# An antibody Fv against a Flavobacteriaceae zinc ribbon protein

The starting design is an antibody Fv modelled against a putative zinc ribbon domain-containing protein from Flavobacteriaceae, which it meets mainly through VH.

Target: MKPVICQSCGLPFTIEISGTNRDGSKNMDYCINCFKNGEFVDHSLSLHELEIKLLEMAEIHNEISLEEAQQIIRILPDLKRWKMSSI

Starting design: VH: QVQLVQSGAEVKKPGASVKVSCKASGYFIYQLILNWMRQAPGQGLEWMGWIDLNSGETTYADKFQGRVTFTLDTSISTAYMELSRLRSDDTAVYYCAREFAFDPNGNTYINIWGQGTLVTVSS VL: DVVMTQSPLSLPVTLGQPASISCRSSQSLVDSDGDSQLHWYLQKPGQSPQLLIYLASDRFSGVPDRFSGSGSGTDFTLKISRVEAEDVGVYYCMQNLEDTYTFGQGTKLEIK

Computed backbone of the complex, before any changes:
């Protein structure tokens, strides 16, 4: 039983909290907090803003450890959402 | 800091049940698997099973099948382990521990442990 | 059921000297991605276990580089290049290859 990594936020998820496609079916690339009804919840989210949010989850909200946040931040550029982002 | 805080020590008689709580400092949504272990005095660690914090699916070690039940109350970020028909050799420190997925292959490690709960079973 | 066997079970070491702990599994711990599902923990006196090494050889954050893990398949080794007083405790290997997990018996490291 290996979890899936959200291709937007880098956090692990299972099918119970997967994102949804436009037809209501489960999306296995993204979690529910990132992808609903076939669209990203926050279209304008930048990679930098996401890194800040991950650090806040660790340092302010105690939801993940700092080590976990840093590990996620390292892989973010290789995720499907962010690989498609050209600048 | 991410923390798992367990309920206090318990003294039980043989034949009774015990329910140990494990409260997480954050929401369960990002804490995939919670493992339960125990350690009898002077002995090694023994895995009892795990619970999936999103689905509630459980797996129990064969030794405890039929005597142990893991449950969740997600509204208060708390997991429970209940062990029934207690015997004196169930005297141990019981631990909950969080398993986290850390890489794109879905590999995990158990990186955060509760402080332990001593359960003493004596007549 | 995967059986994990540690040796030695008791390891008295002179301060500043190296230490080596062996862990052997009854079956290969390599998963379909080629990763060895073997992890090392230290339980210091009176404390909960703490993660030292994951995936056989990767040091967990904050673990000193005098700790190293090696091996694959069924035979694994934890080494401490120079034992310090704070290294006292019981070392466990643990496997999580499938849905059921198994610890080794533990190796008690003491300063002699």
């Amino acid at each position: 039983m290996k979890p899936v990594i959200c291709q937007s936020c880098g956090l692990p998820f299972t099918i119970e909290i997967s994102g949804t496609n436009r037809d209501g079916s489960k999306n296995m690339d993204y979690c529910i907090n990132c992808f609903k009804n076939g669209e990203f919840v926050d279209h304008s989210l930048s990679l930098h803003e996401l890194e800040i949010k991950l650090l806040e989850m660790a340092e302010i909200h105690n939801e993940i450890s700092l080590e976990e946040a840093q590990q996620i931040i390292r892989i973010l550029p290789d995720l499907k959402r962010w690989k498609m982002s050209s600048i | 800091q991410v923390q798992l805080v367990q309920s206090g020590a318990e003294v039980k008689k043989p034949g009774a049940s015990v329910k140990v709580s494990c409260k997480a400092s954050g929401y369960f949504i990002y804490q995939l698997i919670l493992n339960w272990m125990r350690q009898a005095p002077g002995q090694g660690l023994e895995w009892m099973g795990w619970i999936d914090l999103n689905s509630g699916e459980t797996t129990y070690a064969d030794k405890f099948q039929g005597r142990v039940t893991f449950t969740l109350d997600t509204s208060i970020s708390t997991a429970y382990m209940e062990l029934s028909r207690l015997r004196s050799d169930d005297t141990a420190v019981y631990y909950c521990a969080r398993e986290f997925a850390f890489d794109p292959n879905g590999n995990t490690y158990i990186n955060i442990w509760g402080q332990g709960t001593l359960v003493t079973v004596s007549s | 059921d995967v059986v994990m066997t540690q040796s030695p079970l008791s390891l008295p070491v002179t301060l500043g000297q190296p230490a080596s702990i062996s862990c052997r599994s009854s079956q290969s711990l390599v998963d379909s991605d080629g990763d060895s599902q073997l992890h090392w923990y230290l339980q210091k006196p009176g404390q909960s276990p703490q993660l030292l090494i994951y995936l056989a050889s990767d040091r967990f954050s904050g673990v000193p580089d005098r700790f190293s893990g090696s091996g694959s398949g069924t035979d694994f080794t934890l080494k401490i290049s120079r034992v310090e007083a704070e290294d006292v405790g019981v070392y466990y290997c643990m496997q999580n290859l499938e849905d059921t997990y198994t610890f080794g018996q533990g190796t008690k490291l003491e300063i002699k």

Numbering is sequential along each chain. In CDR-H1, VH Y30 lies against target L11 and M57, and VH L32 against target P3 and P12. CDR-H3 follows a target helix, with VH R98 pairing with target E68, VH F102 resting on target Q71 and VH P104 on target I75. VL D31 and D33 form salt bridges with target K2.

All structures are computed, and each binding change reflects how a prediction model rates the variant's interface, with nothing measured.

## 1. VH F102E

VH F102E ranks far lower than the starting design. The substitution replaces an aromatic ring lying on target Q71 with a carboxylate, which is probably costly to bury. The variant cannot be placed reliably, so its contacts are unknown.

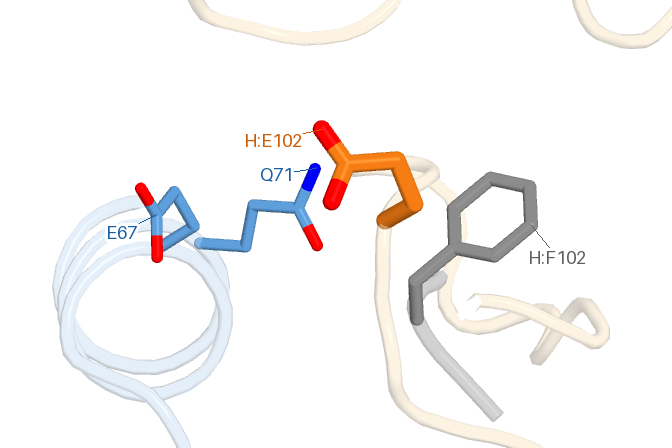
VH F102E is overlaid on the earlier pose near target E67 and Q71, with the old side chain gray, the new one orange and target residues blue. Dashes in these pictures mark polar contacts in a single prediction; the text goes by what most predictions agree on, which may be fewer bonds.

## 2. VH Y109R

Predicted binding is improved by VH Y109R, and this variant becomes the current lead. A hydrogen bond to target Q71 gives way to a salt bridge with target E67, a plausible match for this acidic stretch of helix. Elsewhere, VH G26 gains a backbone hydrogen bond with target N62, and VH Y30 trades its bond to target N33 for contact with E63, so charge may be only part of the reason.

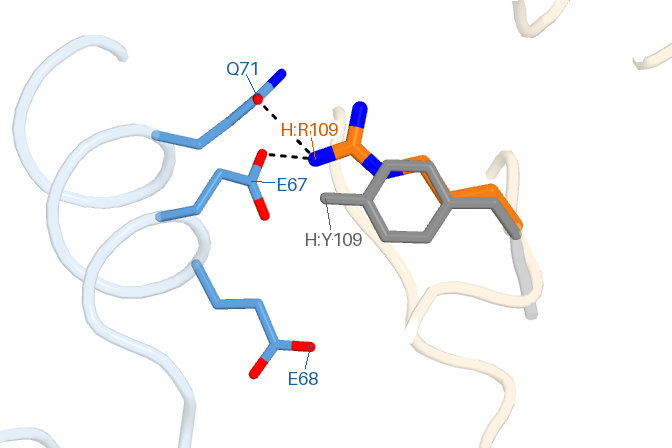
VH Y109R is shown with target E67, E68 and Q71.

## 3. VH Y30G, VL D35N and VL F60S

Together, VH Y30G, VL D35N and VL F60S score far below the current lead. Glycine removes the ring covering target L11, M57 and E63, serine removes the ring against target E67, and asparagine neutralizes a charge near target K2. No dependable pose emerges. Lost aromatic packing is a likely cause, though the effects cannot be separated.

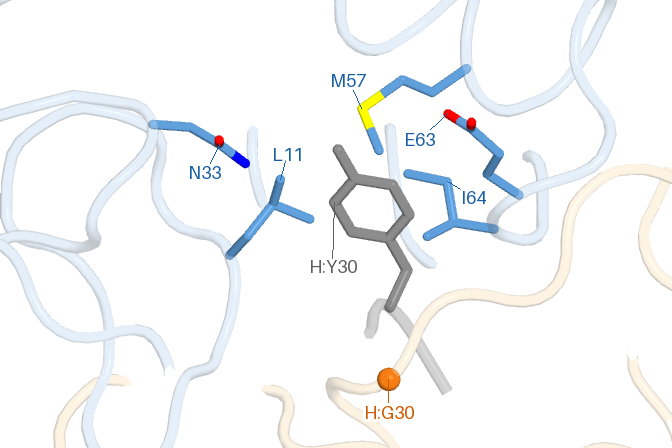
VH Y30G is overlaid on the earlier pose beside target L11, N33, M57, E63 and I64.

## 4. VL Q37E

VL Q37E is predicted to be very harmful. The CDR-L1 glutamine only grazes target K2, and the variant's placement is uncertain. An acid near a lysine might look attractive, and the contacts do not explain the result.

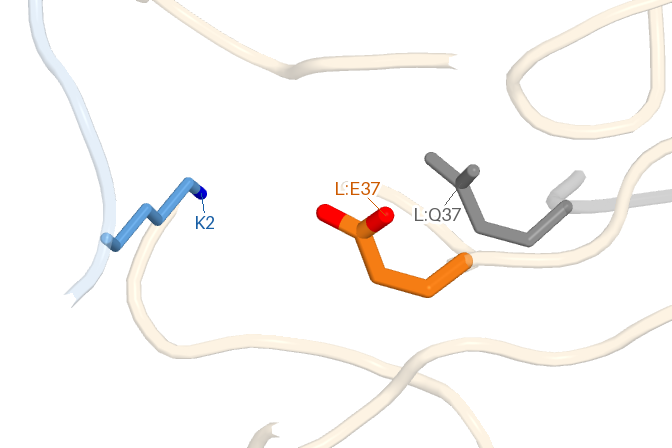
VL Q37E is shown with target K2.

## 5. VH R98K

VH R98K makes a much poorer predicted binder. Arginine forms a salt bridge with target E68, whereas the lysine variant has no reliable pose. Since the charge is preserved, the site probably depends on arginine's reach or the hydrogen-bonding geometry of its flat guanidinium group.

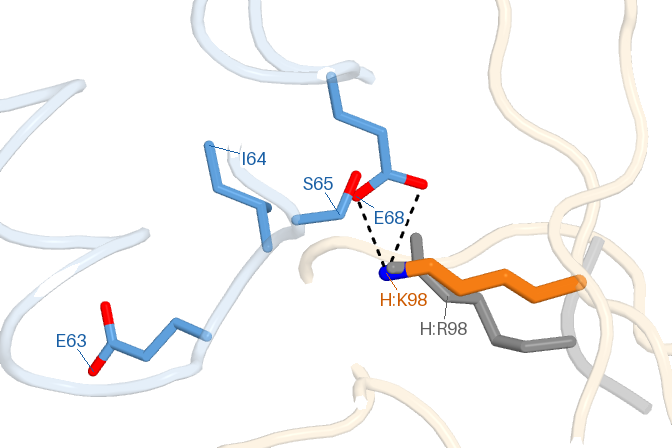
VH R98K appears beside target E63, I64, S65 and E68.

## 6. VH Q31N, R109Y and N111S

With VH Q31N, R109Y and N111S, the design ranks higher and becomes the current lead, undoing the substitution from trial 2. VH position 31 loses its hydrogen bond to the backbone of target E63, and the restored tyrosine makes no lasting contact. VH S111 keeps the hydrogen bond to target E68 and also nestles against it.

In CDR-H1, VH F28 now meets target E63, while VH Y30 reaches target I17 and regains its bond to N33. This trial alone cannot credit any one substitution.

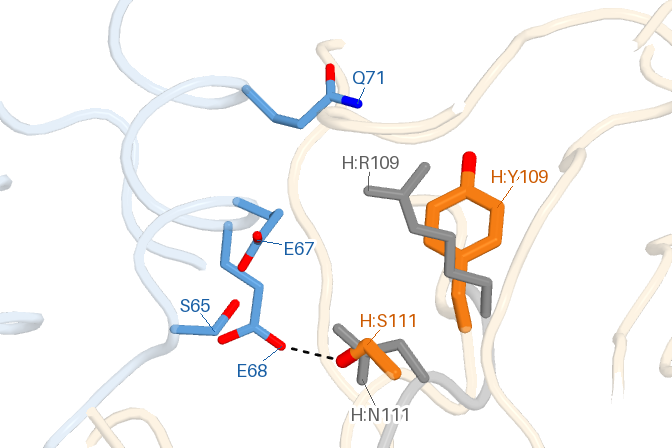
VH N111S and R109Y are shown with target S65, E67, E68 and Q71.

## 7. VH A101Y, VH N105R and VL F60N

Predicted binding is sharply reduced by VH A101Y, VH N105R and VL F60N together. Tyrosine may crowd target P12, where alanine fits, and arginine brings positive charge near target K2. VL also loses a ring lying across target E67 and Q71. Any of these could contribute, and there is no trustworthy pose to inspect.

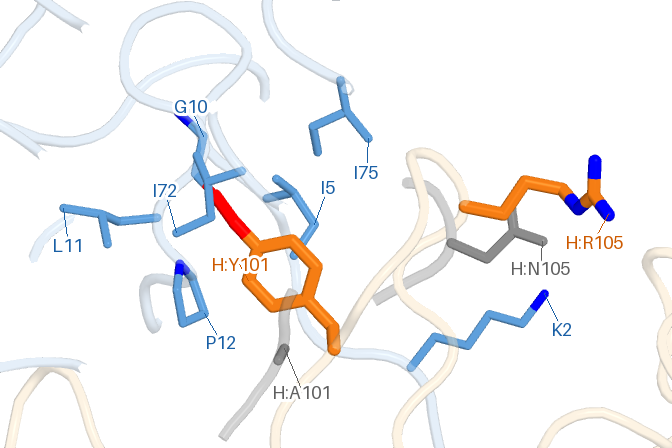
VH A101Y and N105R appear with target K2, I5, G10, L11, P12, I72 and I75.

## 8. VH Y109R

Made on the current lead, VH Y109R ranks lower, so tyrosine stays. Arginine again pairs with target E67, where tyrosine has no steady partner. However, VH F28 leaves target E63, and VH Y30 loses target I17 and N33. The same salt bridge thus accompanies opposite outcomes, suggesting that its value depends on the surrounding sequence and how CDR-H1 sits.

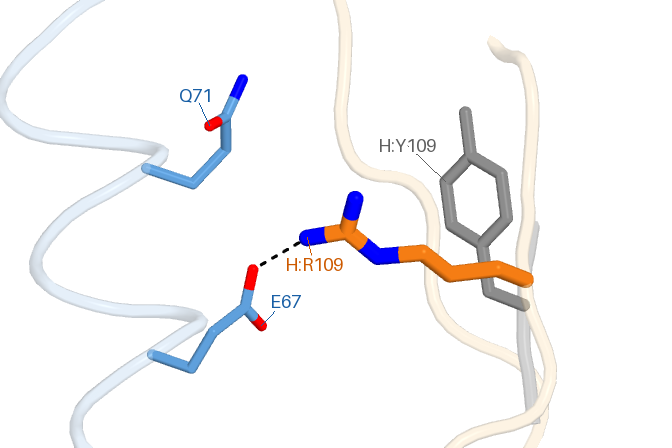
VH Y109R is shown with target E67 and Q71.

## 9. VH F102Y, VH S111N and VL F60Y

The combination of VH F102Y, VH S111N and VL F60Y scores far below the current lead. The ring at VH 102 keeps target Q71 but shifts from E68 to I72, and VH 111 loses its hydrogen bond to target E68. VL Y60 only skims target E67 and Q71, which phenylalanine covers. Each side chain grows slightly, so together they may overfill a close fit along the helix.

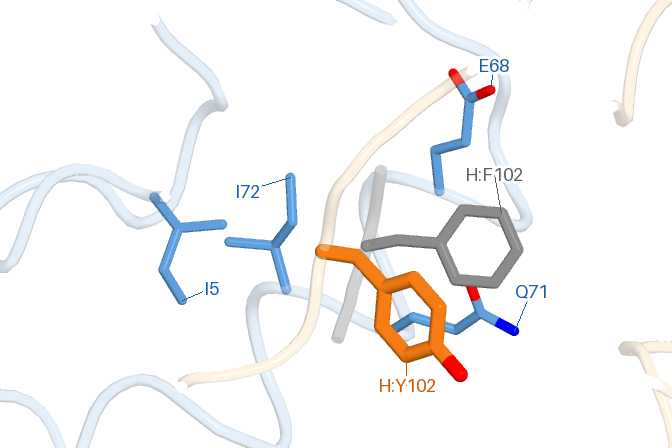
VH F102Y appears among target I5, E68, Q71 and I72.

## 10. VH P104L

VH P104L gives a better predicted binder and is carried forward into the current lead. Proline touches target I75, while leucine keeps that contact and extends to target D78. The longer nonpolar side chain probably covers more of the helix, and removing proline may also let CDR-H3 adjust.

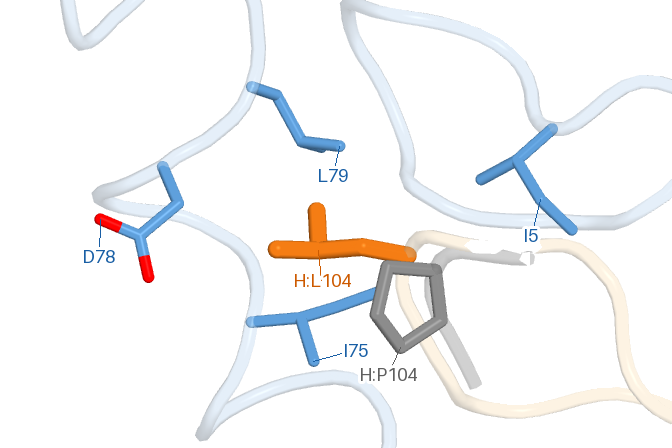
VH P104L is shown with target I5, I75, D78 and L79.

## 11. VH L32D

With VH L32D, predicted binding is greatly reduced. Leucine rests on target P3 and P12, but aspartate holds neither, consistent with proline rings offering no partner for a charge. VH F28 also loses target M57, E63 and I64, suggesting a wider disturbance of CDR-H1.

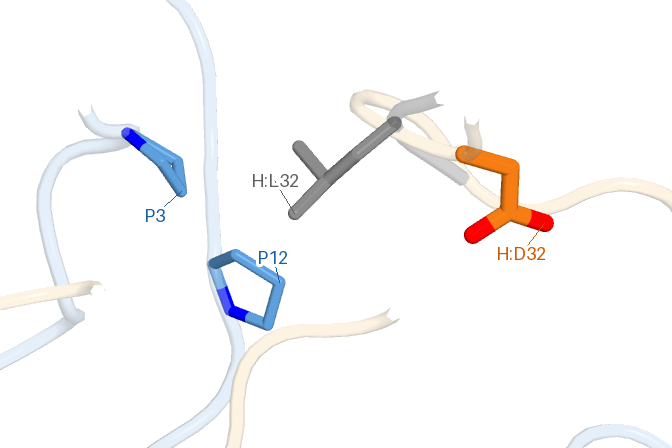
VH L32D appears beside target P3 and P12.

## 12. VH S111N

On its own, VH S111N is predicted to be harmful. Both residues touch and hydrogen-bond to target E68, but with asparagine the neighboring VH I112 loses its contact with that glutamate. Serine's advantage may be that it supplies the bond in less space.

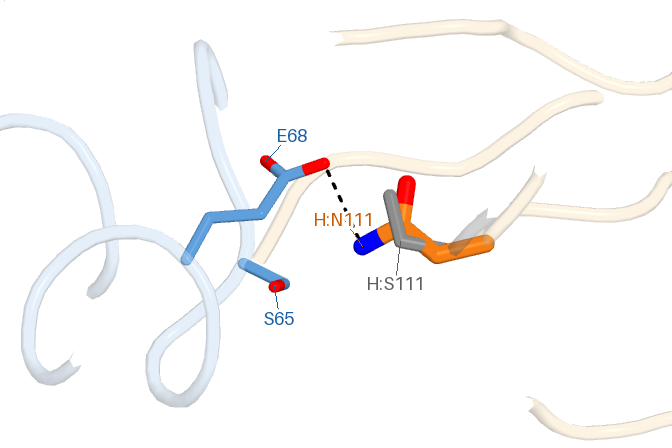
VH S111N is shown with target S65 and E68.

## 13. VH I29M, VH N107Q and VL R59L

The variant carrying VH I29M, VH N107Q and VL R59L ranks lower. Methionine makes less contact with target I17 than isoleucine does, and glutamine loses the hydrogen bond to target K2. VL L59 gains a bond from its backbone to target R74, while VH F28 loses its packing. The losses appear to outweigh the gains, but no substitution is isolated.

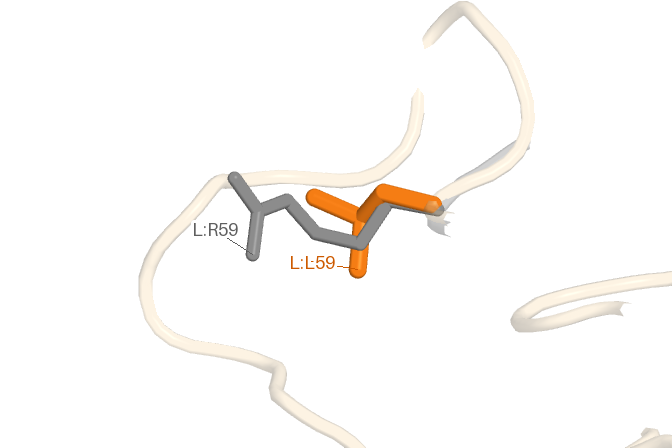
VL R59L is shown with no target residue near enough to draw.

## 14. VH F28S, N31Q and L104E

VH F28S, N31Q and L104E yield a far poorer predicted binder. Serine gives up the ring's coverage of target M57, E63 and I64, and glutamate replaces leucine's packing with a negative charge near target D78. Neither residue at VH 31 holds the target steadily. Lost packing and charge repulsion are both plausible causes.

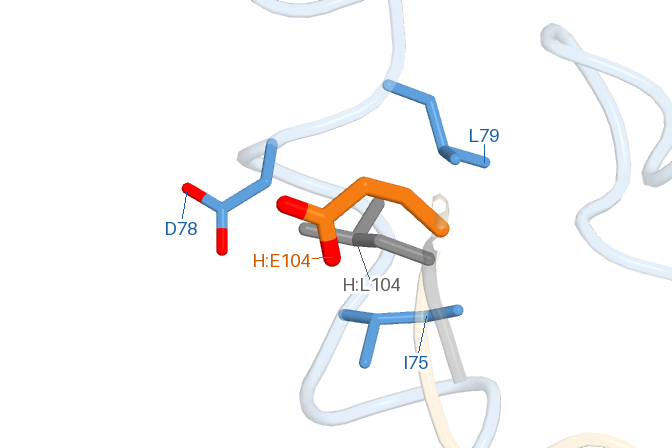
VH L104E appears with target I75, D78 and L79.

## 15. VH G106I

VH G106I scores far below the current lead. Glycine brushes target K2, P3 and I5, whereas isoleucine presses against V4 and I5. Elsewhere, VH Q1 loses its contacts with target A58, S65 and L66. The added bulk may reshape CDR-H3 or shift the Fv, at a cost the new packing does not repay.

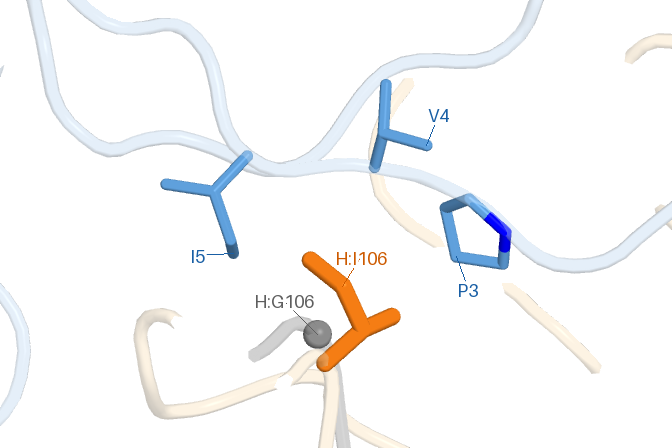
VH G106I is shown with target P3, V4 and I5.

## 16. VH L104E

VH L104E alone ranks far lower. Leucine's packing on target I75 and D78 gives way to a carboxylate close to D78, and VH F28 loses target M57 and E63. This substitution is enough for a large drop without its companions from trial 14, probably through repulsion and lost nonpolar contact.

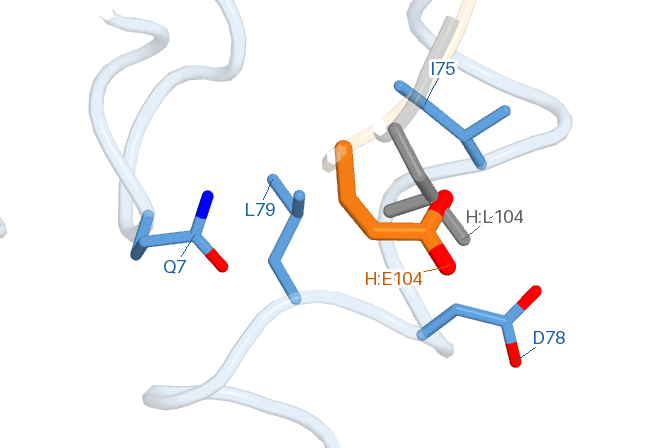
VH L104E appears beside target Q7, I75, D78 and L79.

## 17. VL Y54A

Predicted binding is strongly reduced by VL Y54A. This framework tyrosine lies against target Q71 and hydrogen-bonds to it, and alanine does neither. Although outside the CDRs, it appears to be a working part of the interface.

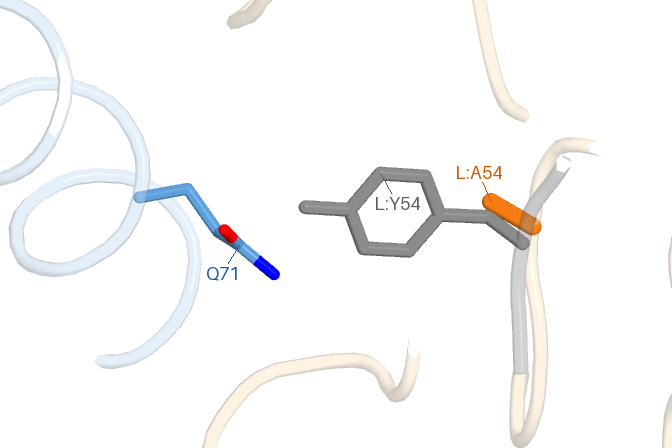
VL Y54A is shown with target Q71.

## 18. VH D103K

VH D103K is predicted to be highly harmful. Aspartate makes only glancing contact with target I5 and I75, and the lysine variant has no convincing placement. The contacts do not explain the loss, though reversing the charge might disturb the shape of CDR-H3.

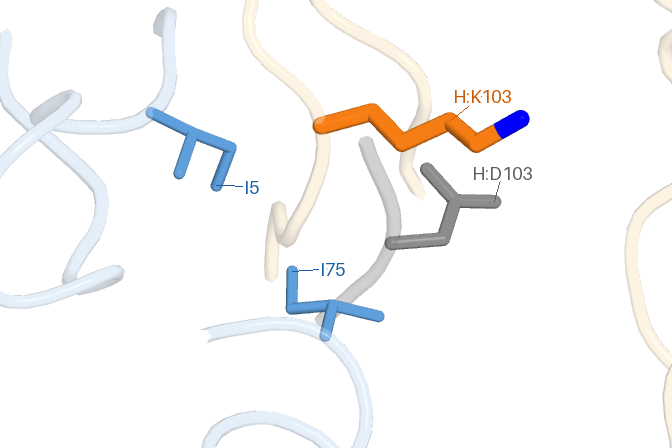
VH D103K appears near target I5 and I75.

## The final design and what the target wants

The best design is the lead from trial 10. It carries VH Q31N, P104L and N111S and is a far better predicted binder than the start, with a confidently modelled interface.

Final design: VH: QVQLVQSGAEVKKPGASVKVSCKASGYFIYNLILNWMRQAPGQGLEWMGWIDLNSGETTYADKFQGRVTFTLDTSISTAYMELSRLRSDDTAVYYCAREFAFDLNGNTYISIWGQGTLVTVSS VL: DVVMTQSPLSLPVTLGQPASISCRSSQSLVDSDGDSQLHWYLQKPGQSPQLLIYLASDRFSGVPDRFSGSGSGTDFTLKISRVEAEDVGVYYCMQNLEDTYTFGQGTKLEIK

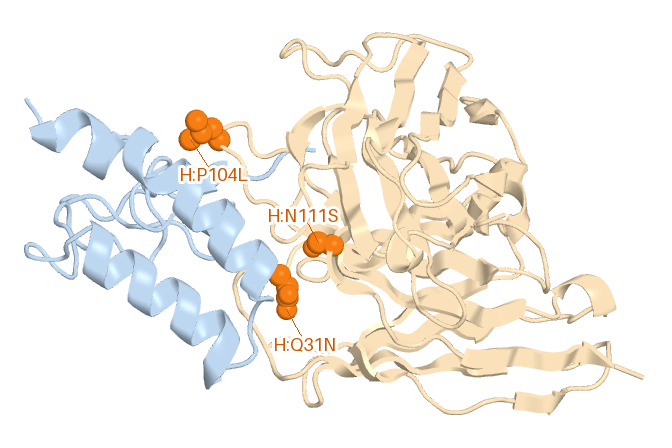
The final complex shows the target in pale blue and the binder in pale orange, with side chains that differ from the start as orange spheres.

Along the target helix from E67 to D78, the predictions favor closely fitted side chains. Target E68 is best met by arginine at VH 98 and a compact serine at VH 111. Target Q71 suits the aromatic rings of VH F102 and VL Y54, while target I75 and D78 suit leucine at VH 104.

On the neighboring loops, the predictions favor nonpolar coverage, most clearly by VH L32 on target P3 and P12. VH F28, VH Y30 and, back on the helix, VL F60 add aromatic packing, though they are changed only in combinations. VH F100 and the pairing of VL D31 and D33 with target K2 persist but are untested.

The predictions argue against acids at VH 32, 102 and 104 or VL 37, lysine at VH 98 or 103, and a bulky residue at VH 106. They also favor judging each new contact by its effect on the whole interface, since an added salt bridge or hydrophobic contact can come with losses elsewhere.